Side-chain changes in a nanobody designed against holo-[acyl-carrier-protein] synthase

Target, bacterial holo-[acyl-carrier-protein] synthase: MIAGIGTDIVEVDRVASKLQKGDDFLKHVFSEEEIAYCSRQKNPAIHYAARWAVKEAYLKAAGVDFIGNHKLSCIGIKNELNGKPFIVLSGREADLFEQRQYKCIHVSISHTTQYAVAYVVIESER

Starting nanobody binder, numbered sequentially rather than by an antibody scheme: DVQLQESGGGLVQAGGSLRLSCAASGSSGIINYMGWWRQAPGKEREFVARIYFDGSIDLADSVKGRFTISIDSAENTLALQMNRLKPEDTAVYYCFAQIRTLYWGQGTQVTVSS

Predicted complex (target, then binder):
Amino acid sequence: MIAGIGTDIVEVDRVASKLQKGDDFLKHVFSEEEIAYCSRQKNPAIHYAARWAVKEAYLKAAGVDFIGNHKLSCIGIKNELNGKPFIVLSGREADLFEQRQYKCIHVSISHTTQYAVAYVVIESER
Amino acid sequence: DVQLQESGGGLVQAGGSLRLSCAASGSSGIINYMGWWRQAPGKEREFVARIYFDGSIDLADSVKGRFTISIDSAENTLALQMNRLKPEDTAVYYCFAQIRTLYWGQGTQVTVSS
């Protein structure tokens, strides 16, 4: 059963601006592992934008607001060997997922040089 | 489908120790994390411990210093070593695993007598 669906679109230039303004944005939104990965890429802002879009889409699918209630760094993205993305939860977000007894998370990501978009579906047992 | 089988529960005196195990079988996949939740009679479920594939660990404050979580990769089993047990640790302990899907075991009873 579908428990929720969310989508988000992120402007790459907006992310690039926030990256220039300081580390507080990065540490608030991204894990150390995500920062290390994205910062090594040829176009870091695209990779950050994609991950930010996933985090926001997940929150929308879970039916929660962003303000002060969640750690975005606990909503991570990893890739299978074939490049397919999947969401990994940790800490408080893993706690909430387990408490709500959600079953699984589906994600799809696409981007251009200007925008990143993510689509998330959460399934529950009931 | 993944199946989780808990074992190692039982009756123990306060101050004693138990080791819970959880064996995972079925389709393989990338395991993100495994762990334990527990539920005491008449109470809400509470988180106990979680271990991530990279080896990092989350522990509930109530069990820090007393419980240790580990994975035996050779046997594909999760373990929870519970030391200095207290009567308030009495509960049904449920194993869980997050692959793509969140799976739960049937639970194993732990009873700590005073």

All structures and binding effects described here are computed predictions, not experimental measurements.

1. The binder receives Tyr33→Asn + Arg50→Tyr + Arg100→Lys. Tyr33 and Arg50 both rest on target Ala94; Tyr33 hydrogen-bonds to target Glu98, and Arg50 forms salt bridges with target Asp95 and Glu98. Arg100 lies against target Phe86 and pairs with Glu80. Versus the starting design, the variant is predicted to bind far worse and is dropped. No reliable complex emerges. Losing a positive charge and hydrogen bonds at an acidic helix is a plausible cause, although the changes cannot be separated.

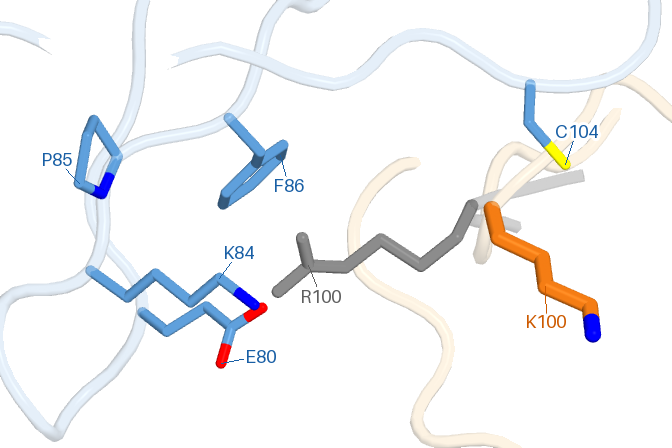
Arg100→Lys near target Glu80 and Phe86, with the old side chain gray, the new one orange and target residues blue. The close-ups each come from a single predicted structure, whose polar contacts are dashed; the description keeps to bonds found in a majority of the models.

2. Asn32→Val + Tyr52→Asp + Thr101→Leu + Leu102→Ile alters all three binding loops. Binder Asn32 touches target Val88, Tyr52 touches target Ser90 and hydrogen-bonds to the Gly91 backbone, and Thr101 touches target Lys103. Leu102 sits against target Phe97, Glu98 and Lys103, sharing a main-chain hydrogen bond with the last. The modelled result is likely a much poorer binder than the starting design, which stays. Its placement on the target is uncertain, so contacts cannot identify the cause.

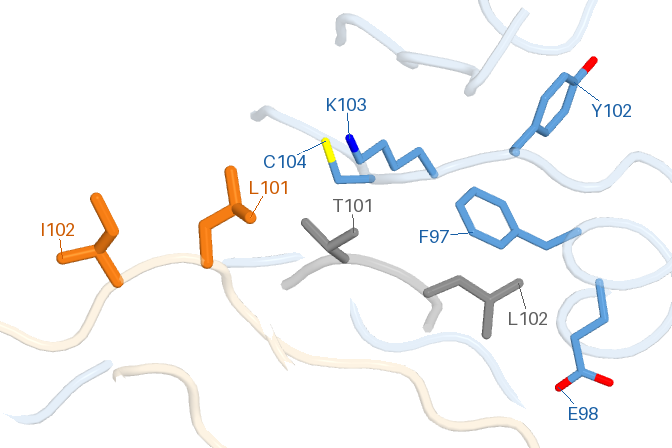
Leu102→Ile + Thr101→Leu, overlaid on the earlier pose, near target Phe97, Glu98 and Lys103.

3. Tyr33→Val + Tyr52→Phe + Arg100→Ile replaces binder residues that hydrogen-bond to target Glu98, hydrogen-bond to Gly91 and pair with Glu80, respectively. Placed in the starting design, these changes shift predicted binding very unfavorably and are not kept. The variant has no dependable bound position. None of the new side chains can form a hydrogen bond, which may suit this polar surface badly.

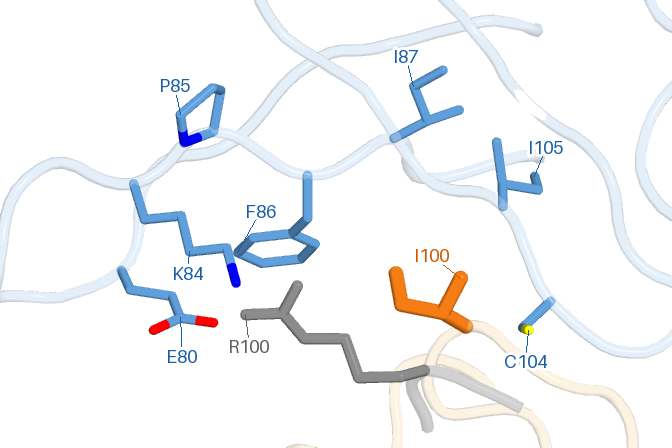
Arg100→Ile, overlaid on the earlier pose, near target Glu80, Phe86 and Cys104.

4. Tyr33→Pro + Tyr52→Phe + Arg100→Asn + Leu102→Tyr alters the same binder partners of target Glu98, Gly91 and Glu80, along with the leucine beside target Phe97 and Lys103. The variant is expected to lose much of the starting design's affinity and is set aside. Its contacts are unresolved. Proline could distort the backbone and tyrosine could crowd the leucine's site, but neither effect is isolated.

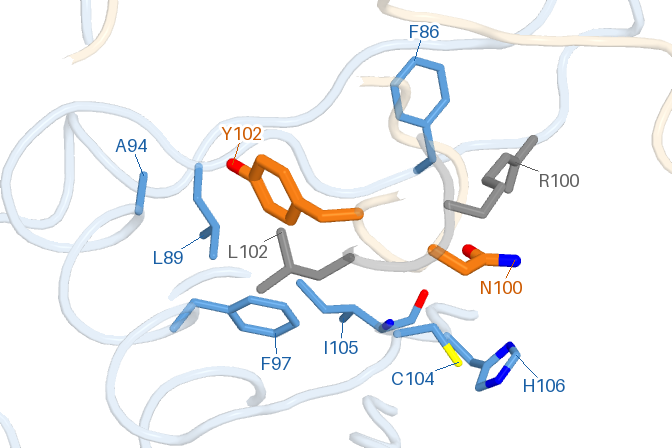
Arg100→Asn + Leu102→Tyr with target Phe86, Phe97, Cys104 and Ile105.

5. Tyr33→Phe + Arg100→Tyr + Thr101→Ile + Leu102→Ile involves the binder's hydrogen bond to target Glu98, its salt bridge to Glu80 and its two residues lying along target Lys103. Versus the starting design, the variant binds far worse in the prediction and is discarded. No trustworthy arrangement is found. The missing hydroxyl, the missing charge and the branched isoleucines could each contribute.

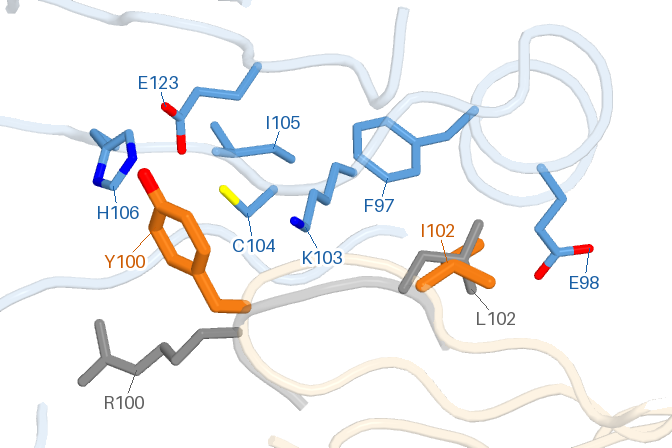
Arg100→Tyr + Leu102→Ile, overlaid on the earlier pose, near target Phe97, Lys103 and His106.

6. Tyr52→Leu changes only the binder residue that leans on target Ser90 and hydrogen-bonds to the Gly91 backbone. The computed result is likely a much poorer binder than the starting design, so tyrosine stays. This change alone leaves the complex ill defined. Leucine has neither a flat ring nor a hydroxyl, suggesting that this target loop needs more than hydrophobic bulk.

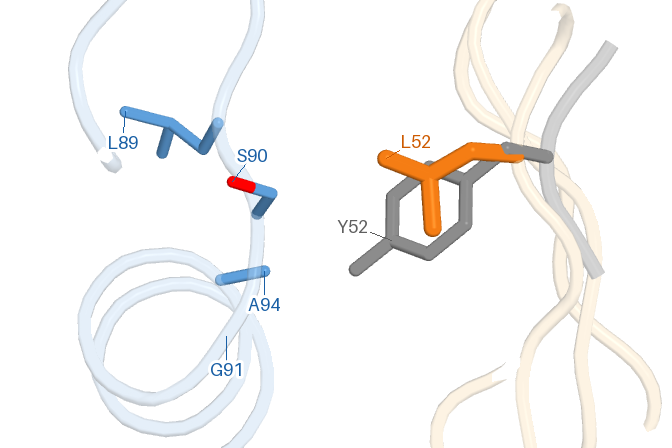
Tyr52→Leu beside target Leu89, Ser90 and Gly91.

7. Tyr52→His + Arg100→Lys + Thr101→Ala alters binder contacts with target Ser90 and Gly91, with Glu80 and Phe86, and with Lys103, respectively. In the starting design, the changes shift predicted binding unfavorably, though less severely than the preceding ones, and are not retained. The bound geometry is again uncertain. Keeping a polar ring at binder position 52 and a positive charge at 100 appears insufficient in this combination.

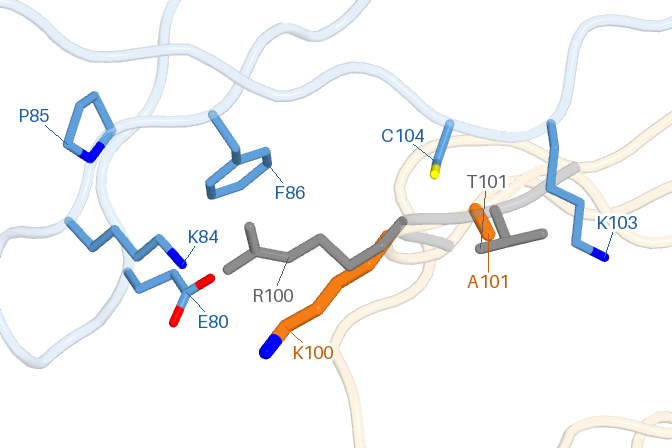
Arg100→Lys + Thr101→Ala near target Glu80, Phe86 and Lys103.

8. Phe96→Trp enlarges a binder ring that rests against target Glu98. The variant is expected to lose a great deal of affinity relative to the starting design, and phenylalanine stays. No firm placement is obtained. Binder Tyr33, Trp37, Arg50 and Trp104 also surround that glutamate, so there may be no room for an indole.

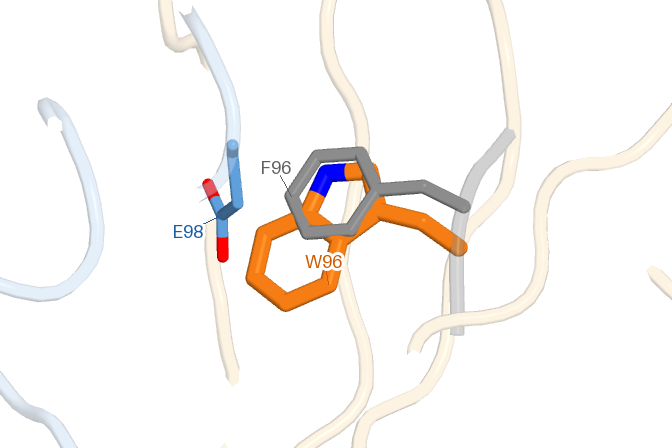
Phe96→Trp beside target Glu98.

9. Asn32→Arg + Phe96→Met + Thr101→Asn + Leu102→Ala replaces binder residues that together touch target Val88, Phe97, Glu98 and Lys103. Versus the starting design, the variant is computed to bind far worse and is dropped. New contacts cannot be assigned. Removing the phenyl ring and shortening the leucine may loosen the packing around target Phe97 and Glu98, though the other changes could matter too.

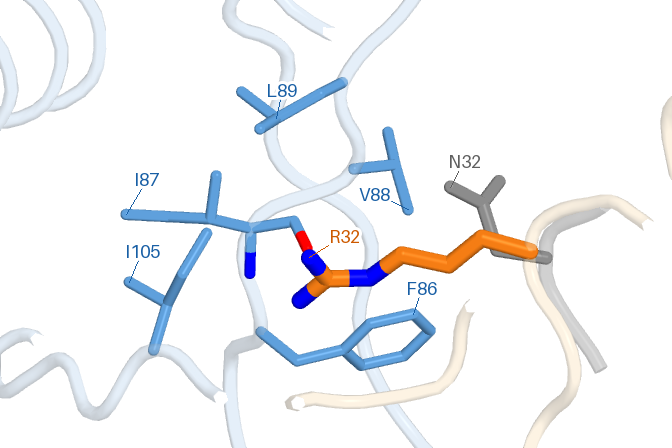
Asn32→Arg, overlaid on the earlier pose, near target Phe86, Val88 and Leu89.

10. Gln98→Met changes a residue in the binder's third binding loop, CDR3, that only grazes target Phe97 and Lys103. The prediction is likely a much better binder than the starting design, and it becomes the best design so far. Met98 itself just brushes target Phe97, but the backbone of binder Leu102 gains a further hydrogen bond to target Lys103. A flexible nonpolar chain in place of an amide may settle the loop against the target, making the benefit largely indirect.

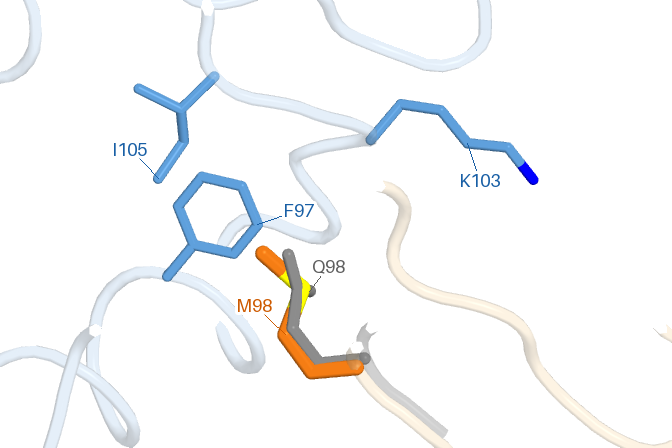
Gln98→Met near target Phe97, Lys103 and Ile105.

11. Tyr52→His + Phe53→Asp + Asp58→Glu is made in CDR2 of the Met98 design. Binder Tyr52 engages target Ser90 and Gly91, Phe53 has no lasting contact, and Asp58 scarcely reaches target Gly91. Placed in the best design so far, the changes leave predicted binding about where it was and are not adopted. His52 still touches Ser90 but loses the hydrogen bond to the Gly91 backbone, which the longer Glu58 now reaches. Asp53 forms a salt bridge with target Lys78, while binder Tyr33 leaves target Ala94. The gains and losses plausibly cancel.

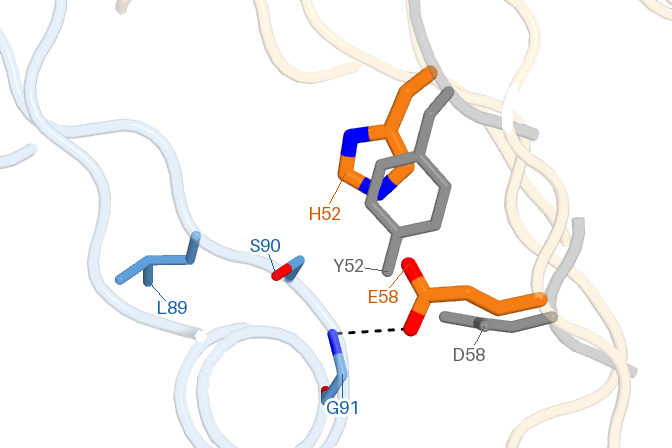
Tyr52→His + Asp58→Glu beside target Leu89, Ser90 and Gly91.

12. Asn32→Ser + Arg50→Gln + Tyr52→Met + Thr101→Ile involves the binder's faint contact with target Val88, its salt bridges to Asp95 and Glu98, its hold on Ser90 and Gly91, and its packing against Lys103. The variant is expected to lose much affinity, and the Met98 design stands. It finds no well-defined position. Neutral glutamine cannot form the salt bridges, and methionine lacks the tyrosine hydroxyl; either could account for the loss.

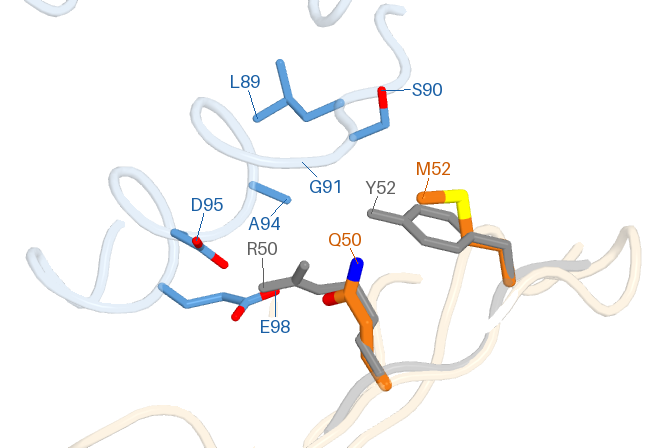
Arg50→Gln + Tyr52→Met, overlaid on the earlier pose, near target Ser90, Gly91, Asp95 and Glu98.

13. Tyr52→His is now made alone, at the binder residue that touches target Ser90 and hydrogen-bonds to Gly91. Versus the best design so far, it is predicted to bind far worse and is rejected. Histidine keeps the Ser90 contact but not the hydrogen bond. Binder Met98 reaches target Ile105, but binder Trp37 and Arg100 lose packing against target Asp95 and Glu80, and Leu102 loses its added bond to target Lys103. Comparison with variant 11 suggests that Asp53 and Glu58 together compensate for histidine there, perhaps partly by restoring a bond to Gly91.

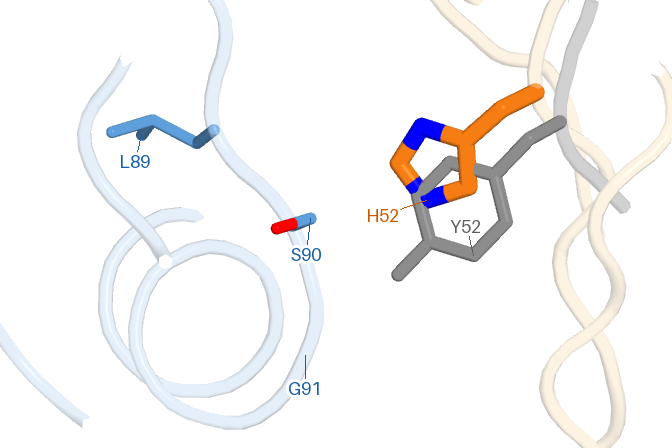
Tyr52→His beside target Leu89, Ser90 and Gly91.

14. Asn32→His + Phe53→Asp + Asp58→Glu + Arg100→Lys is made with Tyr52 in place. Binder Asn32 and Asp58 only skim target Val88 and Gly91, Phe53 has no steady partner, and Arg100 engages target Glu80 and Phe86. The modelled result is likely a better binder than the best design so far, and all four changes are carried forward. His32 lies against target Phe86 and Val88, and Glu58 hydrogen-bonds to the Gly91 backbone as Tyr52 moves its bond to the target Leu89 backbone. Asp53 lightly touches target Lys78. Lys100 gives up the salt bridge and merely brushes target Lys103 and Cys104, and binder Tyr33 leaves target Ala94. The new ring packing and fuller bonding to the target loop may outweigh these losses, but no single change can be credited.

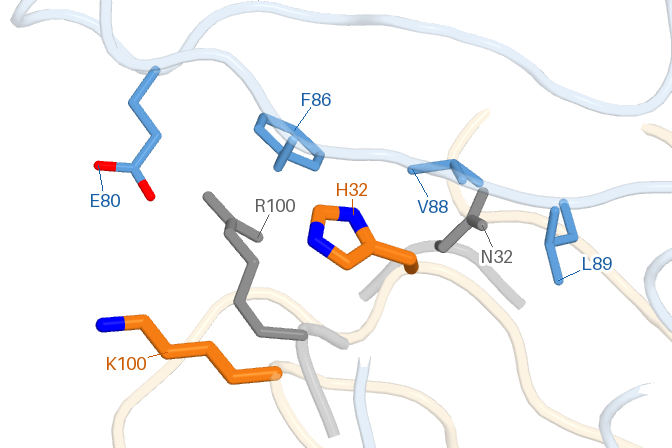
Arg100→Lys + Asn32→His near target Glu80, Phe86 and Val88.

15. Arg50→Lys + Asp53→Trp + Leu102→Ser replaces the binder's partner for target Asp95 and Glu98, its light contact with Lys78, and the leucine against Phe97, Glu98 and Lys103. In the best design so far, the changes shift computed binding very unfavorably and are dropped. The complex cannot be placed reliably. Lysine keeps the charge but may not span two carboxylates as arginine does, and serine offers little nonpolar surface; the bulky tryptophan may also contribute.

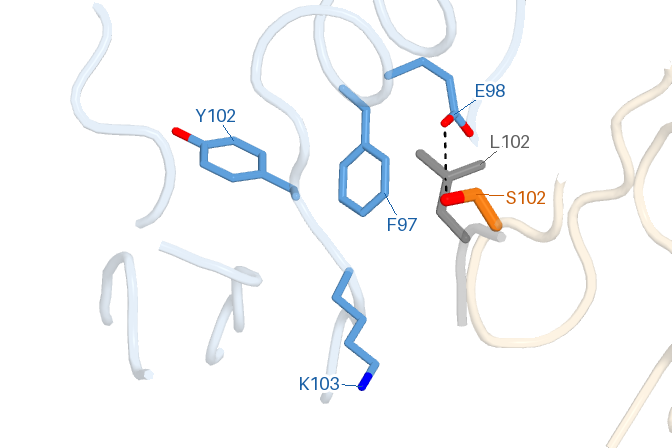
Leu102→Ser near target Phe97, Glu98 and Lys103.

16. Arg50→Tyr + Glu58→Ser + Phe96→Tyr involves the binder's salt bridges to target Asp95 and Glu98, its hydrogen bond to Gly91 and its ring against Glu98. The variant is expected to have far less affinity than the best design so far and is not kept. Its contacts remain undetermined. As in every variant that replaces Arg50, a weakened hold on the acidic helix is plausible, and serine is probably too short to reach Gly91.

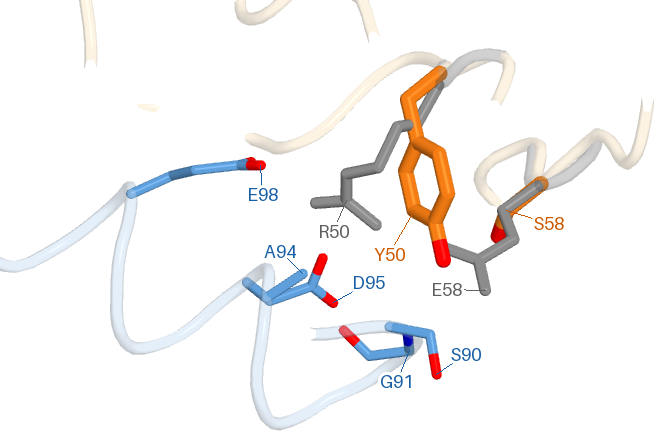
Arg50→Tyr + Glu58→Ser, overlaid on the earlier pose, near target Gly91, Asp95 and Glu98.

17. Gly29→Asp + Ile99→Met + Thr101→Ala changes two binder residues without persistent target contacts, plus Thr101, which touches target Lys103. Versus the best design so far, the variant is predicted to bind better, and all three changes are retained. Asp29 and Met99 still have no steady partner. Ala101 keeps the contact with target Lys103, and binder Tyr103 now joins it. The smaller alanine might let the loop lie closer, but the contacts only partly explain the gain, and its source is not isolated.

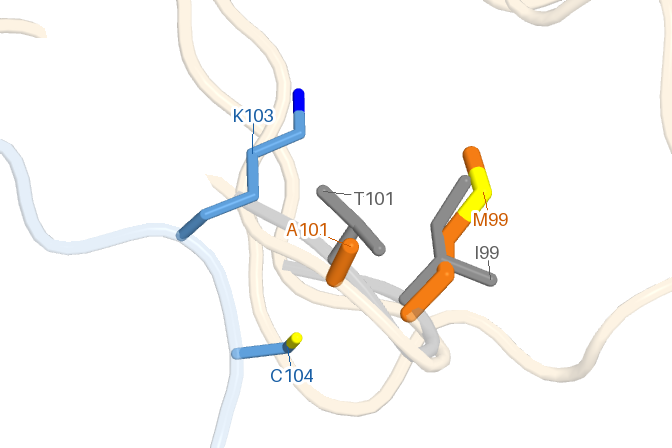
Thr101→Ala + Ile99→Met with target Lys103 and Cys104.

18. Leu102→Ile moves the branch point of a binder side chain that rests on target Phe97 and Glu98, at a residue whose backbone bonds to target Lys103. In the prediction, it is likely on par with the best design so far, and leucine is kept. Ile102 preserves the hydrogen bonds and touches Phe97 and Lys103, while binder Tyr103 loses its contact with that lysine. Either aliphatic shape seems acceptable here, which hints that the losses in variants 2 and 5 come from their other changes.

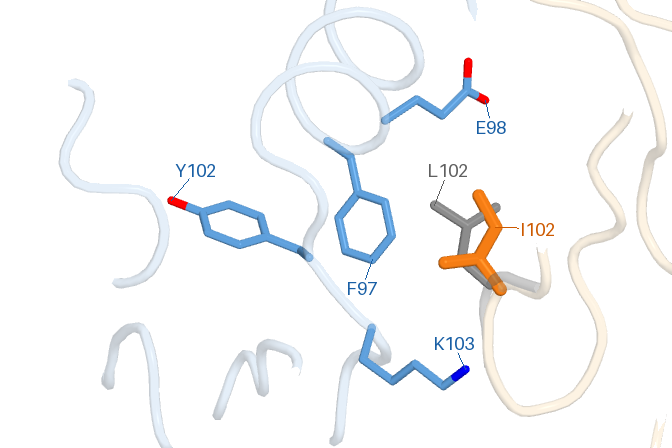
Leu102→Ile near target Phe97, Glu98 and Lys103.

19. Glu58→Leu replaces the binder carboxylate that hydrogen-bonds to the backbone of target Gly91. Placed in the best design so far, it shifts predicted binding very unfavorably, and glutamate stays. Leu58 makes no lasting contact, and binder Tyr33 and Arg50 lose their packing against target Val88 and Ala94, respectively. A leucine side chain cannot accept a hydrogen bond, and the wider losses suggest that this bond helps seat the neighboring interface.

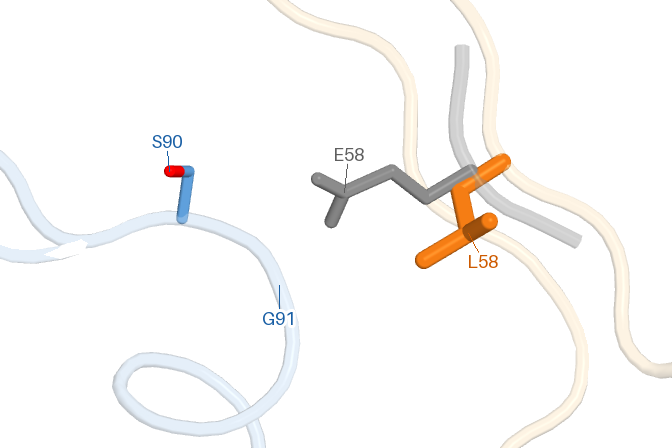
Glu58→Leu near target Ser90 and Gly91.

The best design overall is variant 17, which carries Gly29→Asp + Asn32→His + Phe53→Asp + Asp58→Glu + Gln98→Met + Ile99→Met + Arg100→Lys + Thr101→Ala. It is predicted to bind far better than the starting design, with a confidently modelled interface.

Final binder sequence: DVQLQESGGGLVQAGGSLRLSCAASGSSDIIHYMGWWRQAPGKEREFVARIYDDGSIELADSVKGRFTISIDSAENTLALQMNRLKPEDTAVYYCFAMMKALYWGQGTQVTVSS

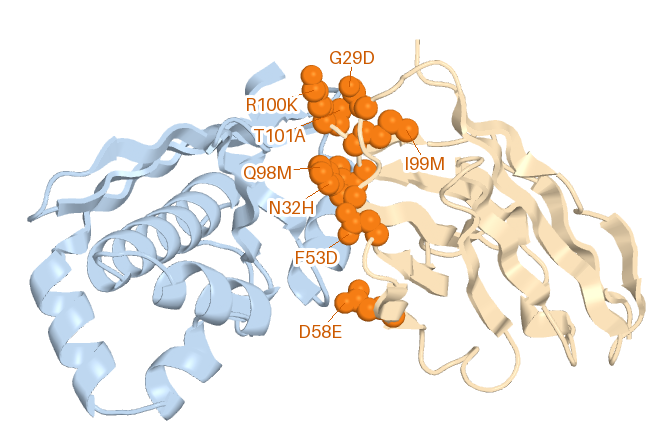
The whole final complex, with the target pale blue, the binder pale orange and side chains that differ from the start shown as orange spheres.

The predictions favor a binder that surrounds target Glu98 with aromatic rings and hydrogen-bond donors. Binder Tyr33 and Trp37 bond to it, Phe96 and Trp104 lie against it, and Arg50 pairs with both it and target Asp95. Every variant replacing Tyr33 or Arg50 fares far worse, although neither is changed alone, and tryptophan at position 96 is costly by itself.

Along target Phe86 to Gly91, the predictions favor polar side chains long enough to reach the backbone: binder Tyr52 for target Leu89, and binder Glu58 for target Gly91. Single changes support both choices. Binder His32, against target Phe86 and Val88, and Asp53, which pairs with target Lys78 in the final model, are supported only as parts of combinations.

Near target Phe97 and Lys103, the predictions favor methionine at binder position 98, the only change shown to help alone, and leucine or isoleucine at 102 with its backbone hydrogen bonds intact. Alanine suffices at binder position 101, and the salt bridge from position 100 appears dispensable when other contacts are gained. The predictions disfavor leucine at binder position 52 or 58, histidine at 52 without compensating changes nearby, and combinations that strip charge or hydrogen-bond donors from the face meeting the target's acidic helix.